# Editing a minibinder against Src-like-adapter 2

A tryptophan with arginines for neighbours is the landmark of this site on Src-like-adapter 2 (isoform a, from Eutheria), offering a broad aromatic face amid positive charge. The binder is a helical protein of 68 residues.

Target sequence: MGSQPSRGKTLPSPSLSPSVPDQGPEPVQAERSKPSAVALGSFPVGEQEELSLRLGEPLTIVSEDGDWWTVLSEVSGREYSIPSTHVAKVSHGWLYEGLSRDKAEELLLLPGNPGGAFLIRESQTRRGCYSLSVRLSRPASWDRIRHYRIHRLDNGWLYISPRLTFPSLQALVDHYSGMAIPCLHE

Starting binder: PEFSEELQRFLIAHELMLEYMEAAENGTATEEMREELMRYLSQYSEEEIMMMYEMMKQLDDEDRRRRQ

In silico complex, binder last:
């Protein structure tokens, strides 16, 4: 009974800060310990393409030493020492920390993303406030990114449209990734 | 994660509504724009169209300023 929610997506459980526990204190093999992240641009700048990270390249954060982090490219297997401002943390596959509005647009417009691709990002200026960024594609016309503020009610529930509220970001993501809009299924 | 096809069409209709309203304010709206908007909207109930209006209020103000 717990293998899959209804029609929505089975997304990973949310985690508290940090988004994924660092492996350090865990006694067993901690494949789950290392946080996921993405590169926010080419790095090192001016290097040959095969030696540098690219925008959106998936990373594992190995260590966070001040303003410089050590990351491992999941594509090349190489490690990089990179400024923390060139990396955004990702949890659950959709929640981004350290991702600006402009960088979210660049990520969503990458050729590997379909129309309808979306992500949730935490506001850099108002911590605890989230936005949903989504790629809207109109065939033979345009691609645009729209950003919707996610509002929080006094009871902690969340919404984009006030007609449809959710108890958590995960529930909101499940709904918008798998269900017809505004019709409730059940 | 990605939005369902139905939600994508809904948001495209929402986008066309925004474009039409902006063009109408600027005096540049055309009948072709209106007809296209109405074709998209014909797929939706009154309740769904009201949800589009409500979602327009939730657009990030910075996004609107950027497109203006």
């Amino acid at each position: 009974m717990g293998s899959q929610p209804s029609r929505g997506k089975t997304l990973p459980s949310p985690s508290l800060s940090p988004s994924v526990p660092d492996q350090g204190p865990e006694p067993v093999q901690a494949e789950r310990s290392k946080p996921s992240a993405v590169a926010l641009g080419s790095f090192p700048v001016g290097e040959q393409e095969e030696l540098s990270l690219r925008l959106g390249e998936p990373l594992t954060i190995v260590s966070e030493d001040g303003d410089w982090w050590t990351v491992l490219s999941e594509v090349s297997g190489r490690e990089y020492s990179i400024p923390s401002t060139h990396v955004a943390k990702v949890s659950h596959g959709w929640l981004y920390e350290g991702l600006s509005r402009d960088k979210a647009e660049e990520l969503l417009l990458l050729p590997g993303n379909p129309g309808g691709a979306f992500l949730i990002r935490e506001s850099q200026t108002r911590r605890g406030c989230y936005s949903l960024s989504v790629r809207l594609s109109r065939p033979a016309s345009w691609d645009r990114i729209r950003h919707y503020r996610i509002h929080r009610l006094d009871n902690g529930w969340l919404y984009i449209s006030p007609r449809l509220t959710f108890p958590s970001l995960q529930a909101l993501v499940d709904h918008y990734s798998g269900m017809a809009i505004p019709c409730l299924h059940e | 994660p990605e939005f369902s096809e139905e939600l994508q069409r809904f948001l495209i209709a929402h986008e066309l509504m925004l474009e039409y309203m902006e063009a109408a304010e600027n005096g540049t709206a055309t009948e072709e724009m209106r007809e296209e908007l109405m074709r998209y909207l014909s797929q939706y109930s009154e309740e769904e169209i009201m949800m589009m209006y409500e979602m327009m209020k939730q657009l990030d103000d910075e996004d609107r300023r950027r497109r203006q």

All structures and binding outcomes here are computed, and none comes from an experiment. Each step makes one edit to the baseline, the best design so far.

## Step 1: Glu2 to Tyr

Problem: What does changing Glu2 to Tyr do in the binder's opening loop?

Solution: Predicted affinity is about the same. Glu2 only grazes the target, while the tyrosine packs against target Pro114, Gly116 and Ala117. The added contact brings no clear benefit, so Glu2 stays.

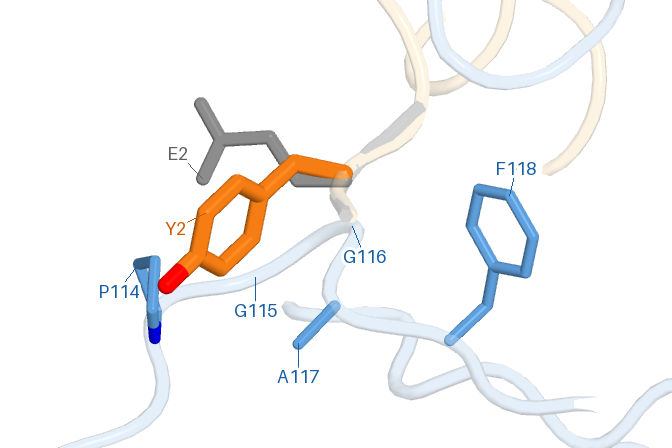
Glu2 to Tyr beside target Pro114 through Phe118, with the old side chain gray, the new one orange and target residues blue. These views use one predicted model apiece and draw its polar contacts as dashes; a bond that most other predictions lack is treated as absent in the text.

## Step 2: Glu6 to Asp

Problem: How does shortening Glu6 to Asp, in the binder's first helix, play out?

Solution: The calculation has no real preference. Glu6 brushes target Ile181, and aspartate makes no lasting contact, so there was probably little to lose. The baseline stands.

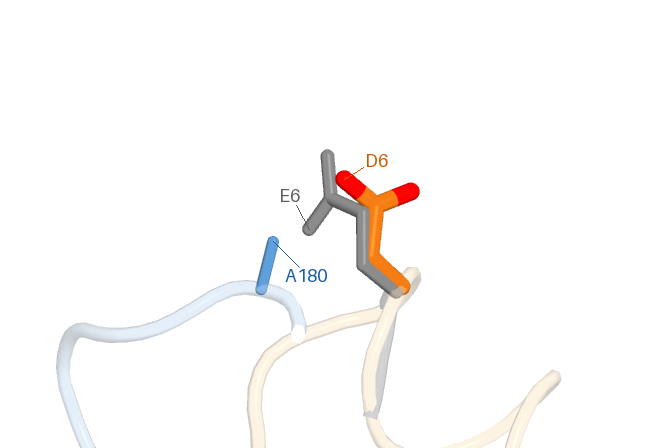
Glu6 to Asp near target Ala180.

## Step 3: Met51 to His

Problem: What follows from changing Met51 to His in the binder's third helix?

Solution: The modelled interaction holds level. Methionine packs on target Ser161, Arg163 and Pro182, whereas histidine hydrogen-bonds to Ser161. The polar contact may offset the lost packing, or the position may matter little. Met51 remains.

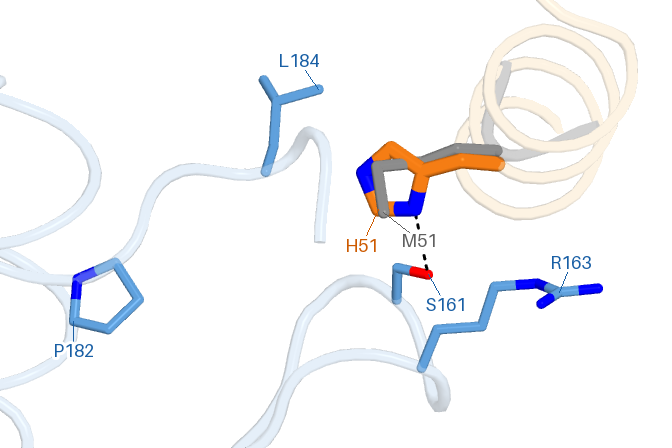
Met51 to His with target Ser161, Arg163, Pro182 and Leu184.

## Step 4: Asp63 to Glu

Problem: Does lengthening Asp63 to Glu, in the binder's fourth helix, matter?

Solution: Little change in affinity is expected. Both acids form salt bridges with target Arg101 and Arg146, although glutamate loses the packing on Arg101. These long, flexible arginines seem to accommodate either reach. Asp63 is kept.

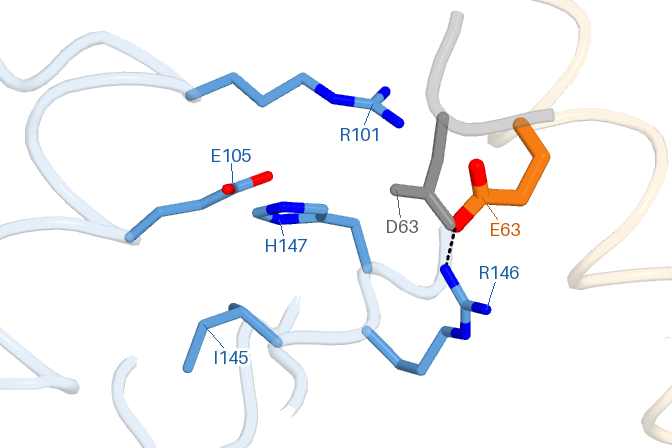
Asp63 to Glu among target Arg101, Glu105, Ile145, Arg146 and His147.

## Step 5: Asp60 to Asn

Problem: What happens when Asp60, in the loop after the binder's third helix, becomes a neutral Asn?

Solution: The variant is an equally good predicted binder, near enough. Asp60 has a salt bridge to target Arg121, plus packing and a backbone hydrogen bond with His147. Asparagine holds none of these, and the contacts do not explain why that costs so little. The edit is set aside.

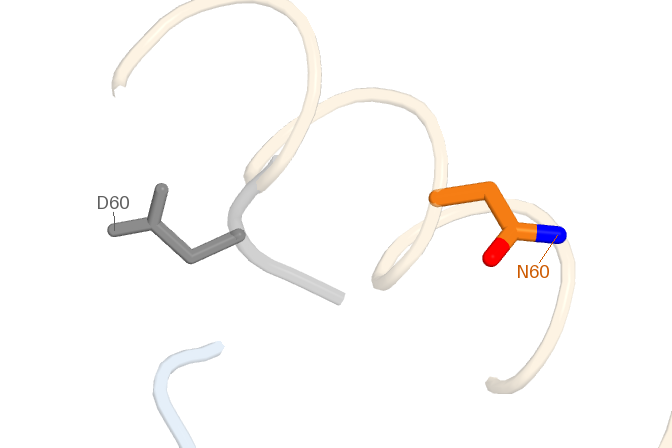
Asp60 to Asn, with the old binder overlaid on the new pose and no target residue near enough to draw.

## Step 6: Met51 to Thr

Problem: How does the binder's third helix fare with Met51 changed to the short, branched Thr?

Solution: Predicted affinity hardly moves. Threonine gives up methionine's packing and only skims target Ser161 and Arg163. Since histidine is tolerated too, that packing appears dispensable. The baseline is unchanged.

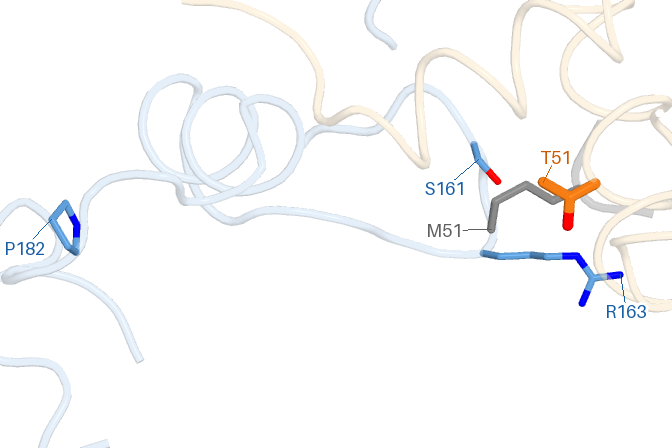
Met51 to Thr beside target Ser161, Arg163 and Pro182.

## Step 7: Arg67 to Gln

Problem: What comes of changing Arg67 to Gln near the binder's C-terminus?

Solution: The calculation treats the two much alike. Arg67 lies near target Arg146, a like charge, while glutamine has no stable contact. Binder Glu62 gains a salt bridge to target Arg121, but binder Asp60 lets go of target His147, so the changes may cancel. Arg67 stays.

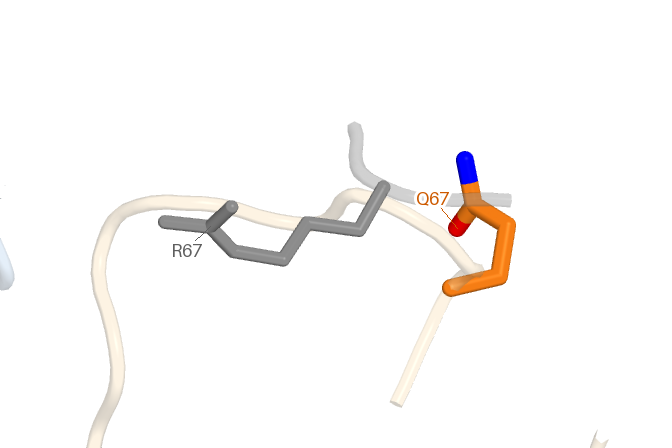
Arg67 to Gln, with the old binder superposed on the new pose and no target residue within drawing range.

## Step 8: Tyr40 to Phe

Problem: What is the effect of Tyr40 to Phe, which removes a hydroxyl from the binder's second helix?

Solution: The modelled interaction is essentially unaltered. Tyrosine just reaches target Arg138, and phenylalanine makes no consistent contact, suggesting the hydroxyl contributes little. Tyr40 is retained.

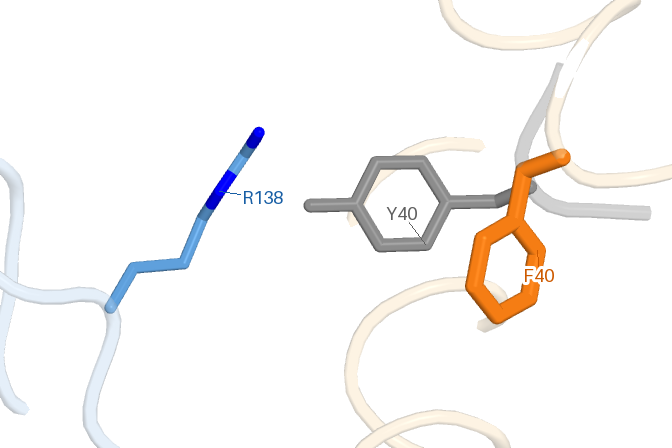
Tyr40 to Phe near target Arg138.

## Step 9: Phe3 to Leu

Problem: How does changing Phe3 to Leu in the binder's opening loop affect the complex?

Solution: The edit is expected to enhance affinity. Leucine keeps the backbone hydrogen bond to target Gly116 and the packing on Phe118, Val134 and Tyr176, while giving up packing on Gly116 and Leu132.

Although some contacts fade elsewhere, binder Ser4 gains a backbone hydrogen bond with target Tyr176, and binder Leu11 reaches target Tyr148. A smaller hydrophobic side chain may let this end of the binder settle better into the nonpolar patch. Leu3 joins the baseline.

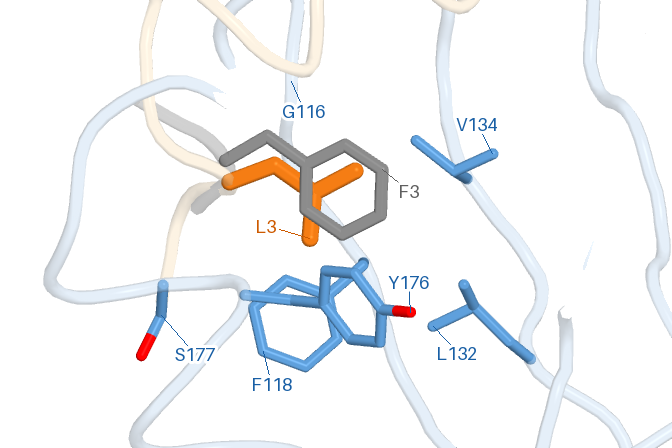
Phe3 to Leu among target Gly116, Phe118, Leu132, Val134, Tyr176 and Ser177.

## Step 10: Gln8 to His

Problem: What does Gln8 to His do in the binder's first helix?

Solution: Predicted affinity stays about level. Glutamine packs on target Gly116 and hydrogen-bonds to its backbone. Histidine bonds to the backbone of target Ser137 instead and packs across Gly115, Gly116, Leu136 and Ser137. Either polar side chain seems to suit this exposed backbone, and Gln8 remains.

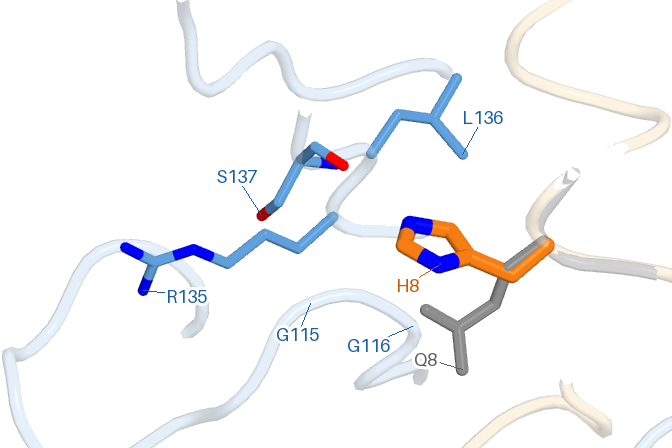
Gln8 to His with target Gly115, Gly116, Arg135, Leu136 and Ser137.

## Step 11: Glu15 to Met

Problem: What results from swapping Glu15 for the uncharged Met in the binder's first helix?

Solution: The modelled interaction gets weaker. Glutamate packs on target Trp142, Arg144 and Arg146 and forms salt bridges with the arginines. Methionine preserves the packing and adds target Leu136, but cannot pair with a charge. The lost salt bridges are the likely cost, so Glu15 stays.

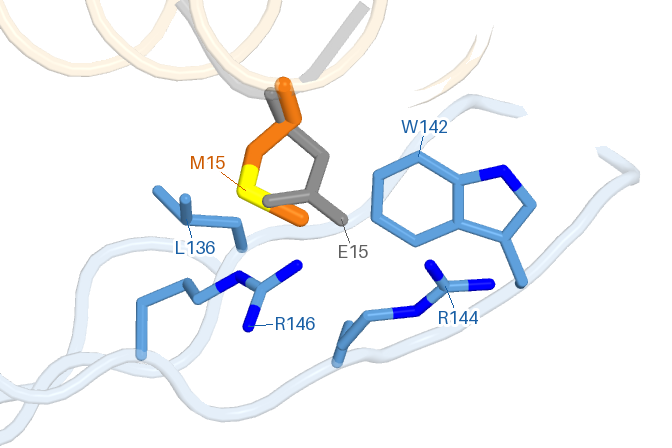
Glu15 to Met against target Leu136, Trp142, Arg144 and Arg146.

## Step 12: Leu11 to Ile

Problem: How does the binder's first helix respond when Leu11 becomes its isomer, Ile?

Solution: The result is a poorer predicted binder. Leucine packs on target Leu136 and Tyr148, but isoleucine holds only Leu136. Binder His14 also loses its hydrogen bond and packing with Tyr148, and binder Ile12 leaves target Trp142. Branching closer to the backbone probably shifts how the helix sits, and new contacts elsewhere do not compensate. Leu11 is kept.

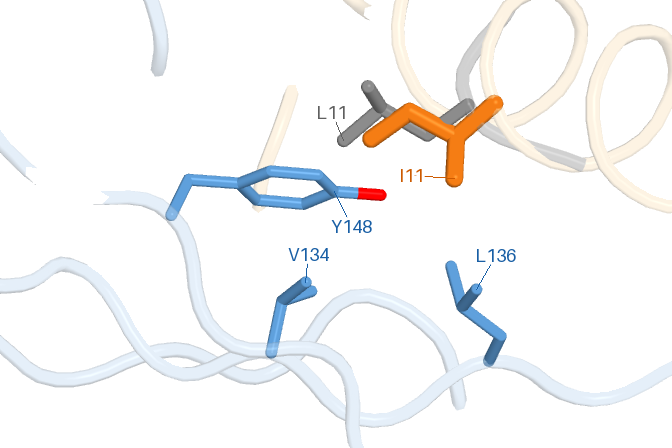
Leu11 to Ile beside target Val134, Leu136 and Tyr148.

## Step 13: Leu7 to Phe

Problem: What follows from changing Leu7 to Phe early in the binder's first helix?

Solution: Predicted affinity is higher. Both side chains pack on target Tyr176, but an aromatic ring may meet the tyrosine more fully. Binder Ser4 adds a hydrogen bond to Tyr176's backbone, and binder Met55 gains packing on target Ile160 and Ser161. Phe7 is carried forward with Leu3.

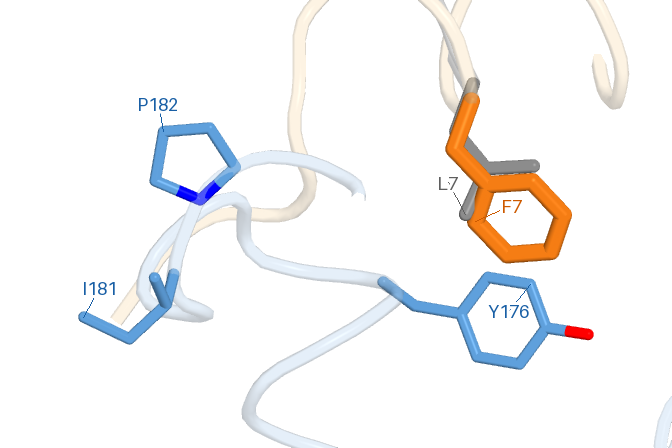
Leu7 to Phe with target Tyr176, Ile181 and Pro182.

## Step 14: Leu16 to Pro

Problem: What happens when Leu16, within the binder's first helix, becomes Pro?

Solution: The edit is disfavored by the calculation. Leucine only grazes target Arg138 and Trp142, and proline makes no sustained contact. However, binder Ile12 and Glu15 lose their packing on Trp142, and binder Glu19 switches its salt bridge from target Arg144 to Arg138. Proline lacks the amide hydrogen a helix needs, so it probably displaces these neighbours. Leu16 stays.

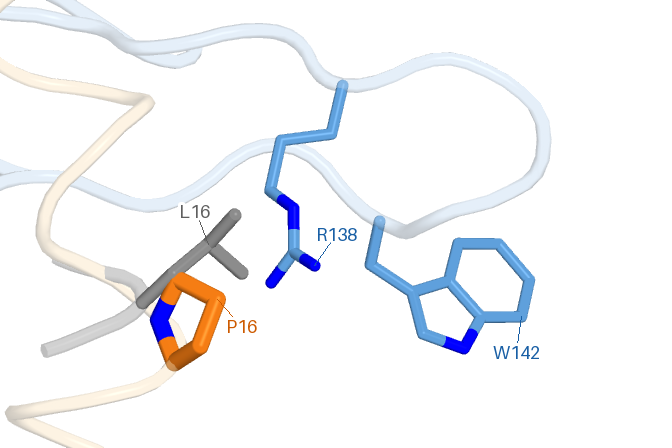
Leu16 to Pro near target Arg138 and Trp142.

## Step 15: Pro1 to Asn

Problem: What does changing the binder's first residue, Pro1, to Asn do?

Solution: No clear shift in affinity is expected. Both residues pack on target Phe118 and share a backbone hydrogen bond with it. Asparagine also bonds to the backbone of target Gly93, perhaps too exposed a contact to matter. Pro1 remains.

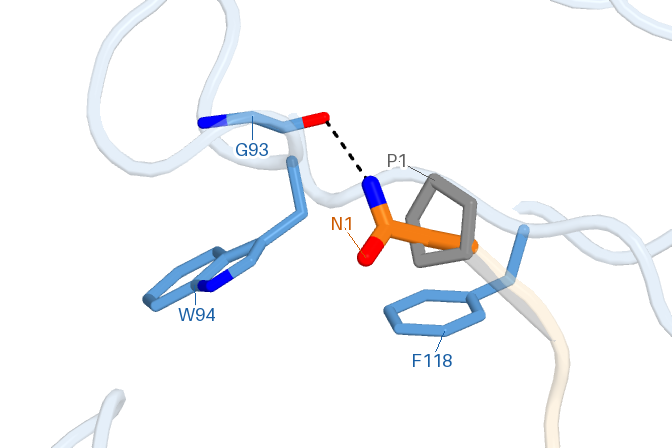
Pro1 to Asn beside target Gly93, Trp94 and Phe118.

## The resulting design

The best design combines Phe3 to Leu with Leu7 to Phe. It is a far better predicted binder than the start, and its interface is modelled with confidence.

Final binder: PELSEEFQRFLIAHELMLEYMEAAENGTATEEMREELMRYLSQYSEEEIMMMYEMMKQLDDEDRRRRQ

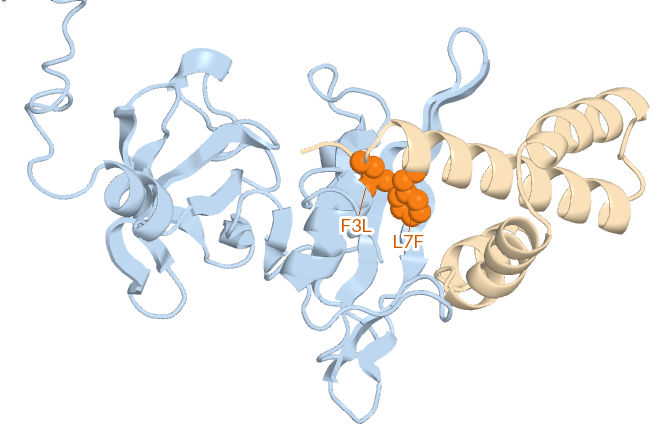
The whole final complex, with the target pale blue, the binder pale orange and the side chains that differ from the start as orange spheres.

## What this target wants

The predictions favor an interface carried by the binder's opening loop and first helix, with hydrophobic side chains of particular shapes. They prefer leucine at position 3 against target Phe118, Val134 and Tyr176, phenylalanine at 7 against Tyr176, and leucine at 11 against Leu136 and Tyr148. At position 15 they favor an acid that lies against target Trp142 and pairs with Arg144 and Arg146.

The calculations argue against isoleucine at 11, trading the charge at 15 for methionine, and proline at 16. Binder positions 1, 2, 6, 8, 40, 51, 60, 63 and 67 tolerate the edits tried, and extra contacts there bring no clear predicted gain.